A phenylalanine on one helix of the chemotaxis protein CheX from Nocardioides offers an aromatic surface at the site considered here, which extends across neighbouring helices to a short strand and loop. The binder is an 81-residue minibinder that meets this site with its second and third helices. All structures and binding outcomes described here are computed predictions, not measurements.

The target sequence is: MHPTTHPAIHVAPGAGDVMAMVNEVWSTFVDAAPLFPTSPIEADRSRSAQVRVTGAWSGMVTLEVSEVAARAVTRHMLAMSEITPEDVTDAIGELVNMIGGNVKSLMPEPSILSLPMVAAGHIAVPSEATEVTRLDLLWHDEPLILRIHSLENDTRSTP

The starting design is: DDDDVEELKEKFEELAELVEELLDASPDSESDHLQQRYDDLKETYEKAGDDFESKEKIINELQRFAKFLTKLLKKKEKKDD

Here is the predicted structure of the unmutated complex.
């Protein structure tokens, strides 16, 4: 028995659709100007936020930003000049939740959106996860990276 | 027993009512995204079934979401001061 097509459809969200959703969330909550694609960058990953989708399609959505960008995003979202680390965690977490919810809506139902994780530095992904989307984006000259990984939903017995 | 399960249900209902009021007050441009976020939380809560600990975590997240919405609404008040 060779690796057949997995029984579940491994539909990755289209990069154009993801870009459009991210721009809409961004323009709604952060800044009226759209985000712009950029060449792949080795970005400062001092802040990451991740949410998981589990169900008929399983995967993760990760937003990676510099600490400078995370703080600036938070100030814009809340219209506050003085913010706490908790404010940053909450704002970045809600951004990834909204993007993740939109990704969930593009993928096969049913599925569940996890609670968000926000961390300093990098959030590891399982080795079996496959990066299916990567957007390298600029906002006020600050790089942001959005990644979507797909997880295998195959329930076939494996050792 | 007993009373802790009912207390959790009451807390969820109180927070849900608050969040719904905050969403009703939210600008139209934001409401679709915020409503979807809330709908996802409700779905996750309902699908937790009898998992008390999972429901407790979701209630805590709903409380965080309510605080976030309150801050979003206050940004308009601060601008107008």
């Amino acid at each position: 028995m060779h690796p057949t097509t997995h029984p579940a459809i491994h539909v990755a969200p289209g990069a154009g659709d993801v870009m459009a959703m991210v721009n809409e969330v961004w323009s709604t909550f952060v800044d009226a100007a759209p985000l712009f694609p950029t060449s792949p960058i080795e970005a400062d990953r001092s802040r990451s936020a991740q949410v998981r989708v589990t169900g008929a399609w399983s995967g993760m959505v990760t937003l990676e930003v510099s600490e400078v960008a995370a703080r600036a995003v938070t100030r814009h979202m809340l219209a506050m000049s003085e913010i706490t680390p908790e404010d940053v965690t909450d704002a970045i977490g809600e951004l990834v939740n909204m993007i993740g919810g939109n990704v969930k809506s593009l993928m096969p139902e049913p599925s569940i959106l996890s609670l968000p994780m926000v961390a300093a530095g990098h959030i590891a992904v399982p080795s079996e996860a496959t990066e299916v989307t990567r957007l390298d984006l600029l906002w006020h000259d600050e790089p942001l990276i959005l990644r979507i990984h797909s997880l295998e939903n195959d329930t076939r017995s494996t050792p | 027993d007993d009373d802790d399960v009912e207390e959790l249900k009451e807390k969820f209902e109180e927070l849900a009512e608050l969040v719904e009021e905050l969403l009703d007050a939210s600008p139209d441009s934001e409401s679709d995204h915020l409503q979807q976020r809330y709908d996802d939380l409700k779905e996750t809560y309902e699908k937790a079934g009898d998992d008390f600990e999972s429901k407790e975590k979701i209630i805590n997240e709903l409380q965080r979401f309510a605080k976030f919405l309150t801050k979003l609404l206050k940004k308009k008040e601060k601008k107008d001061d």

Each round modifies the baseline, meaning the best design so far, and is compared with it.

The first round makes the substitution E30P in the binder's second helix, where Glu30 lies against the target's Thr28 and Phe29. Carrying E30P, the binder is predicted to interact more weakly than the baseline. Proline keeps Thr28 but loses Phe29, and the binder's Glu43 loses its salt bridge to the target's Lys104. The short ring probably covers too little of this patch.

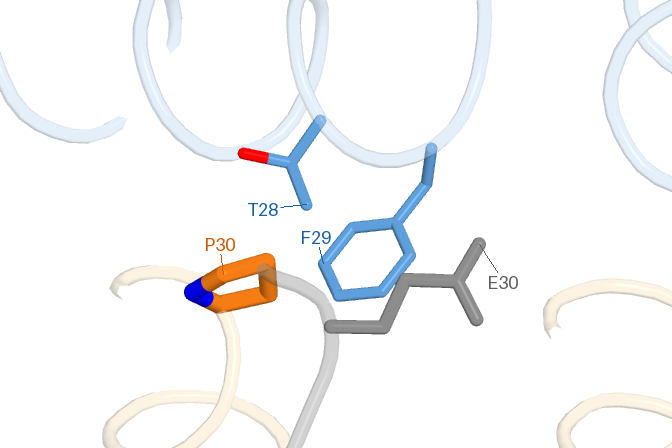
E30P beside the target's Thr28 and Phe29, with the old side chain in gray, the new one in orange and target residues in blue. Dashes in these pictures mark polar contacts in a single prediction; a bond that most other predictions lack is treated as absent in the text.

Round two tests L41W on the same helix, where Leu41 only grazes the target's Leu115. The expected effect on affinity is detrimental. Tryptophan does pack against Leu115, but the Glu43 salt bridge disappears, as does the contact between the binder's Leu72 and the target's Phe29. The bulky indole may shift how the helices sit.

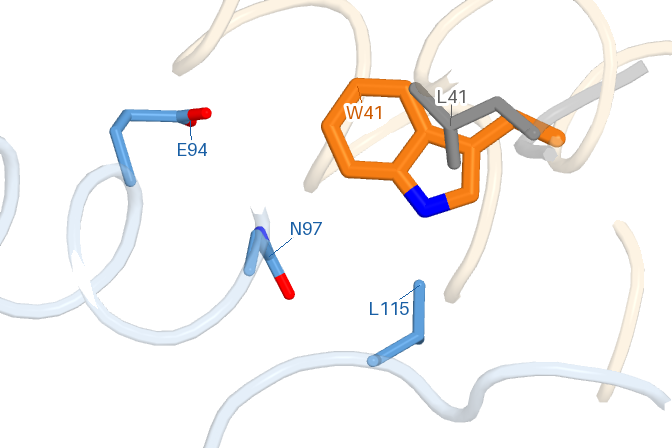
L41W with the target's Glu94, Asn97 and Leu115.

Round three returns to the binder's Glu30, over the target's Thr28 and Phe29, with E30Q. This variant outperforms the baseline in prediction and replaces it. Glutamine retains both contacts and adds a hydrogen bond to the Thr28 backbone. The likely advantage is an amide that has the reach of glutamate but can also donate a hydrogen bond.

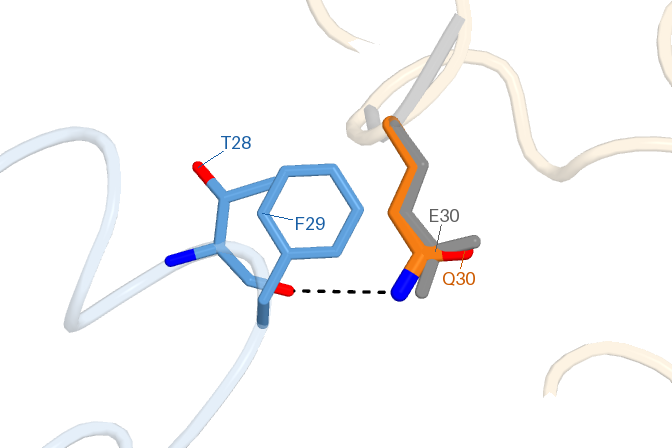
E30Q with the target's Thr28 and Phe29.

In round four, K47A shortens a second-helix lysine that rests on the target's Ile112. With K47A, the modelled interaction is stronger than the baseline's, and the substitution is kept. Alanine still touches Ile112, although the binder's Lys67 loses its salt bridge to the target's Glu86. A methyl group may suffice here, sparing a flexible, charged chain beside a hydrophobic residue.

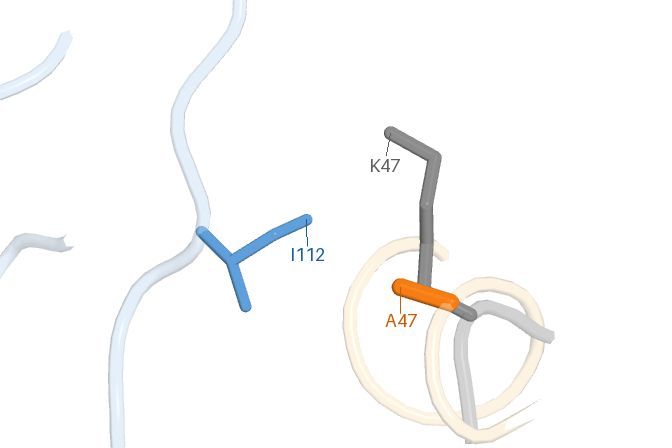
K47A with the target's Ile112.

Round five moves to the third helix with L72F/K75S. Leu72 contacts the target's Phe29, while Lys75 lies along the target's Leu78 and Ala79 and hydrogen-bonds to the backbone of His76 and Met77. The predicted effect on affinity is unfavorable. Phenylalanine keeps the Phe29 contact and serine keeps the packing, but both hydrogen bonds vanish. Their loss or the larger ring could be responsible.

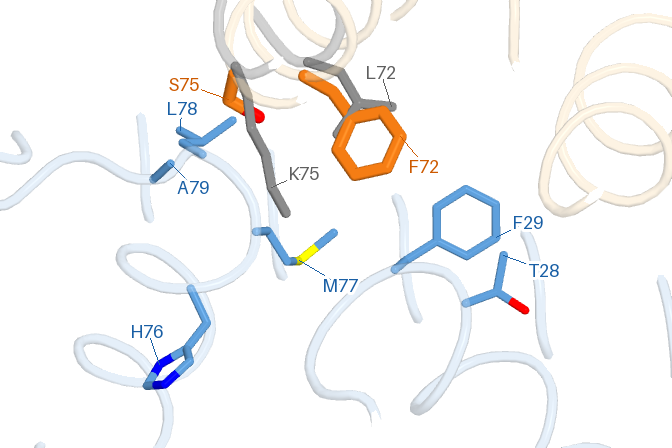
L72F/K75S with the target's Thr28, Phe29, His76, Met77, Leu78 and Ala79.

Round six introduces E61L in the third helix, where Glu61 contacts the target's Leu115 and Pro116 and sits near the like charge of its Glu94. The variant is computed to fall far below the baseline. Leucine keeps both contacts and removes the apparent repulsion, while the binder's Ile58 loses Leu115 and Lys75 loses its bond to the target's His76. These changes do not readily explain so large a drop.

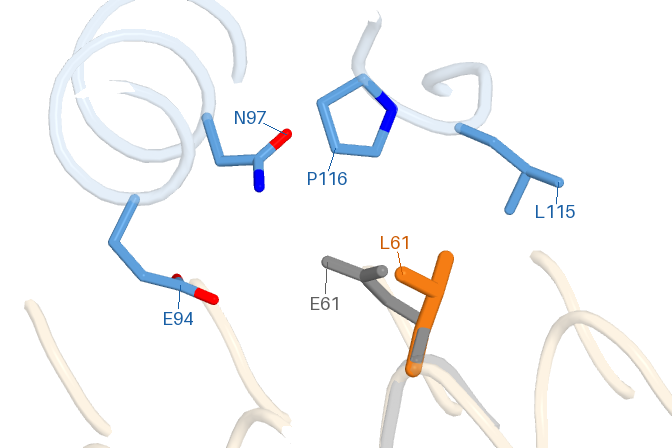
E61L with the target's Glu94, Asn97, Leu115 and Pro116.

Round seven, L34M/L72V, alters two leucines that meet the target's Phe29 from different binder helices. Carrying this pair, the binder is predicted to bind much more weakly than the baseline. Methionine maintains the contact, but valine leaves Phe29 and merely brushes the target's Met77. Valine is plausibly too short, though its effect cannot be separated from that of methionine.

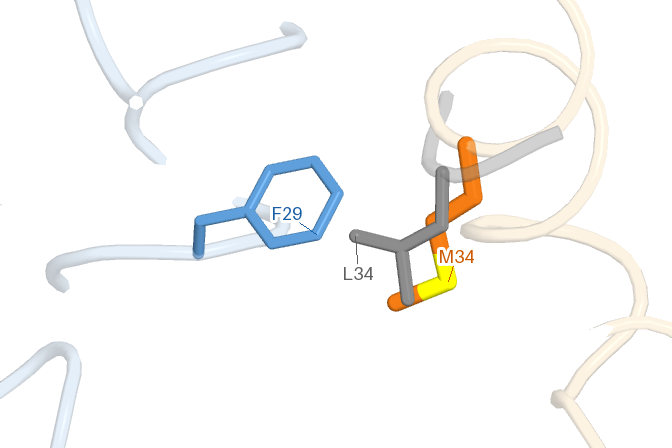
L34M with the target's Phe29.

Round eight applies L72W/K75R to the leucine on the target's Phe29 and the lysine bonded to the backbone of its His76 and Met77. The expected effect on affinity is strongly detrimental. Both new residues preserve their predecessors' contacts, although the binder's His33 loses the target's Thr28. Crowding by the larger side chains is possible, but the contacts give no clear explanation.

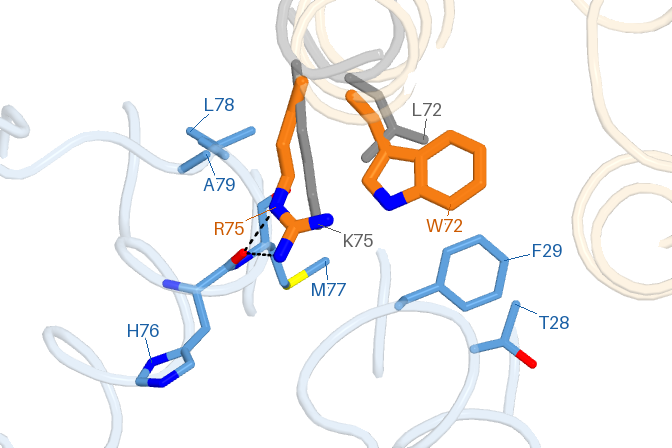
L72W/K75R with the target's Thr28, Phe29, His76, Met77, Leu78 and Ala79.

In round nine, Q30S replaces the glutamine that covers the target's Thr28 and Phe29 and bonds to the Thr28 backbone. The variant underperforms the baseline in prediction. Serine retains only Phe29. Together with proline and glutamate, this suggests that the position needs both length and a hydrogen-bond donor.

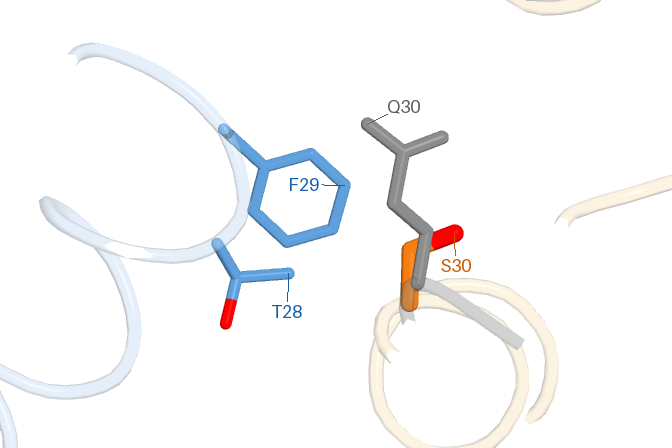
Q30S with the target's Thr28 and Phe29.

Round ten tests H33K, at a second-helix histidine touching the target's Glu24, Thr28 and Phe29. With H33K, the predicted interaction roughly matches that of the baseline, which is retained. Lysine keeps these contacts, adds the target's Val25 and forms a salt bridge with Glu24. The charge pair may gain little because water competes for both partners.

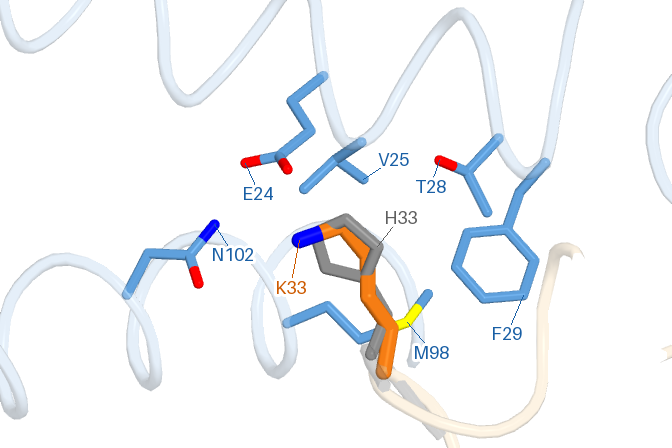
H33K with the target's Glu24, Val25, Thr28, Phe29, Met98 and Asn102.

Round eleven makes L72P, changing only the binder's leucine against the target's Phe29. The computed effect on affinity is severely detrimental. Proline makes no stable contact with the target and, lacking a backbone NH, probably distorts the third helix. Every design that replaces Leu72, whether with a smaller or a larger residue, is thus predicted to bind less well, although only proline is tested alone.

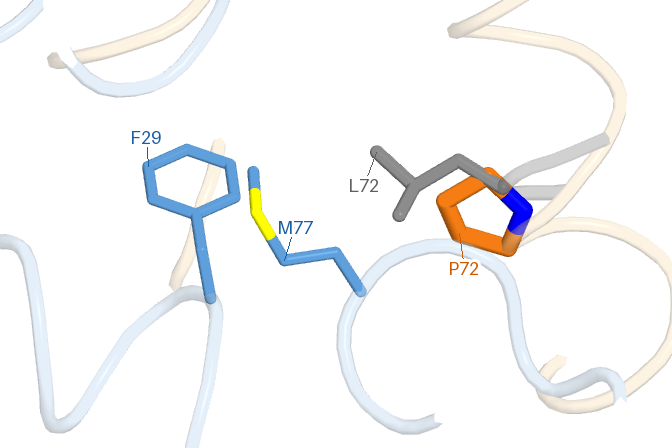
L72P with the target's Phe29 and Met77.

Round twelve combines E43W/F68L. On the second helix, Glu43 pairs with the target's Lys104 and touches its Ile112; on the third, Phe68 packs against the target's Met77, Leu78 and Glu94. The variant is predicted to perform far worse than the baseline. Tryptophan keeps Ile112 but cannot form the salt bridge, and leucine no longer reaches Leu78. Either loss could account for the decline.

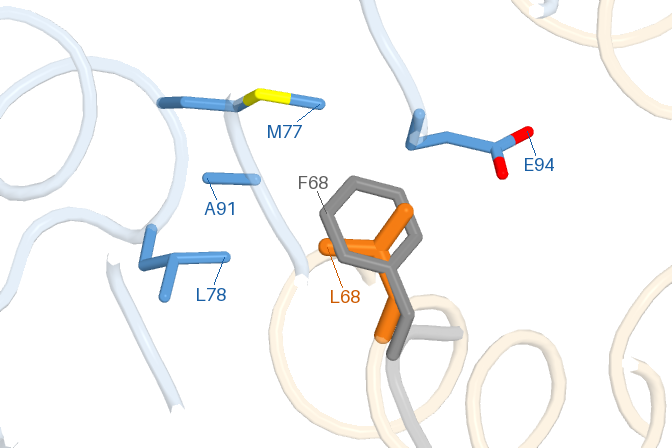
F68L with the target's Met77, Leu78, Ala91 and Glu94.

In round thirteen, F65T removes a third-helix ring that lies against the target's Glu94. Carrying F65T, the binder forms a weaker modelled interaction than the baseline. Threonine scarcely reaches Glu94, against which the binder's Arg37 now packs. The small, branched side chain probably leaves space unfilled, and it is less suited to a helix.

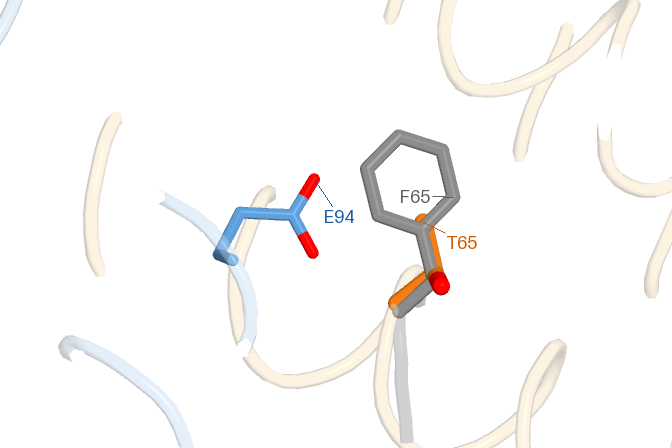
F65T with the target's Glu94.

Round fourteen tests Q36L/K57I at two peripheral binder positions, where Gln36 grazes the target's Ser105 and Lys57 its Leu115. The expected effect on affinity is adverse. Leucine now contacts the target's Gly101 and isoleucine packs on Leu115, but the binder's Ala47 loses Ile112 and Lys75 its bond to His76. The added hydrophobic contact seems not to offset these losses.

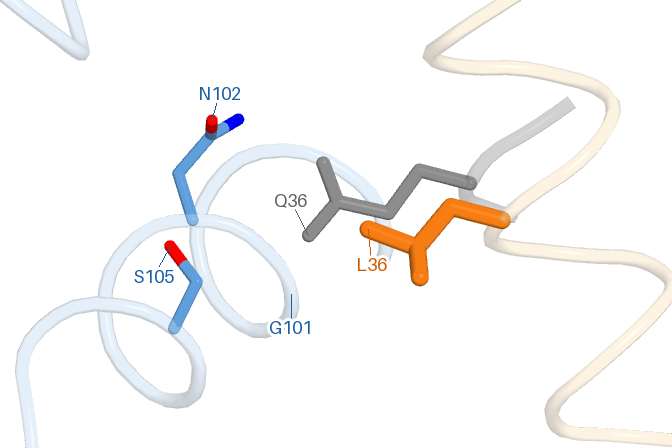
Q36L with the target's Gly101, Asn102 and Ser105.

Round fifteen makes F68H, at the binder ring that spans the target's Met77, Leu78 and Glu94. The variant greatly underperforms the baseline in prediction. Histidine keeps only Glu94, giving up both hydrophobic partners. As leucine also loses Leu78, this position appears to require a ring that is both large and nonpolar.

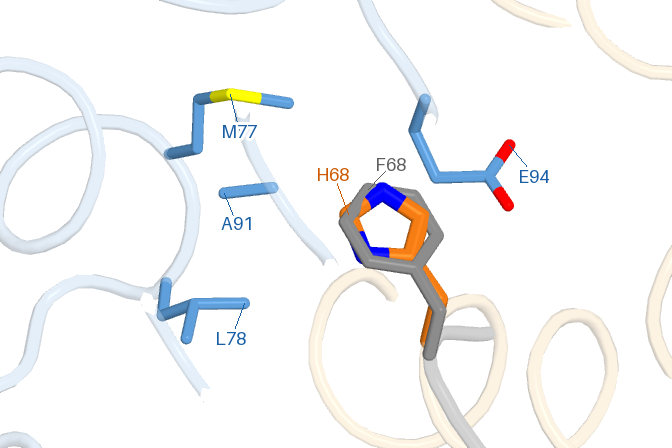
F68H with the target's Met77, Leu78, Ala91 and Glu94.

Round sixteen introduces S29K/D40N. The binder's Ser29 lies just within reach of the target's Thr28, and Asp40 forms a salt bridge with the target's Lys104 and contacts its Leu113. With this pair, the predicted interaction is stronger than the baseline's, and both substitutions are kept. Lysine packs against Thr28, while asparagine rests on Lys104 and Leu113 without the salt bridge. The binder's Glu43 still pairs with Lys104, so a second acid may be dispensable, but neither substitution can be credited alone.

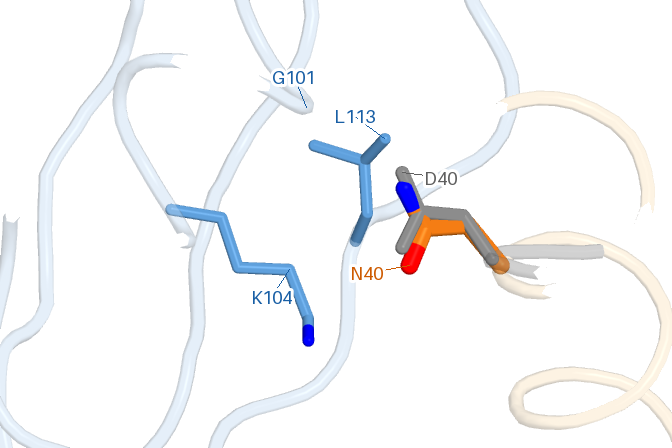
D40N with the target's Gly101, Lys104 and Leu113.

The best design overall carries S29K/E30Q/D40N/K47A. It is predicted to bind far better than the starting design, with a confidently modelled interface.

Its sequence is: DDDDVEELKEKFEELAELVEELLDASPDKQSDHLQQRYDNLKETYEAAGDDFESKEKIINELQRFAKFLTKLLKKKEKKDD

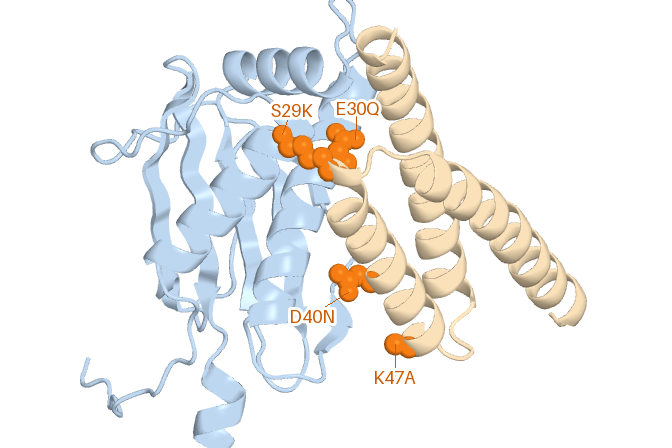
The final complex, with the target in pale blue, the binder in pale orange and side chains that differ from the start as orange spheres.

Against this target, the predictions favor a nonpolar core made by the binder's Phe68 on Met77 and Leu78, Phe65 against Glu94, and Leu34 and Leu72 around Phe29. At binder position 30 they favor glutamine, which reaches the target's Thr28 backbone, and at 47 a small alanine beside Ile112. Lys29 with Asn40 is favored as a pair, and position 33 accepts histidine or lysine. The best model also keeps salt bridges from the binder's Arg37, Glu43, Lys67 and Lys71 to the target's Glu94, Lys104, Glu86 and Asp87, respectively, and a backbone hydrogen bond from Lys75 to Met77, though none is tested in isolation. The predictions disfavor proline at 30 or 72, smaller or more polar replacements for the two phenylalanines, and added hydrophobic residues near the target's Leu115, even where that removes the like charge of the binder's Glu61.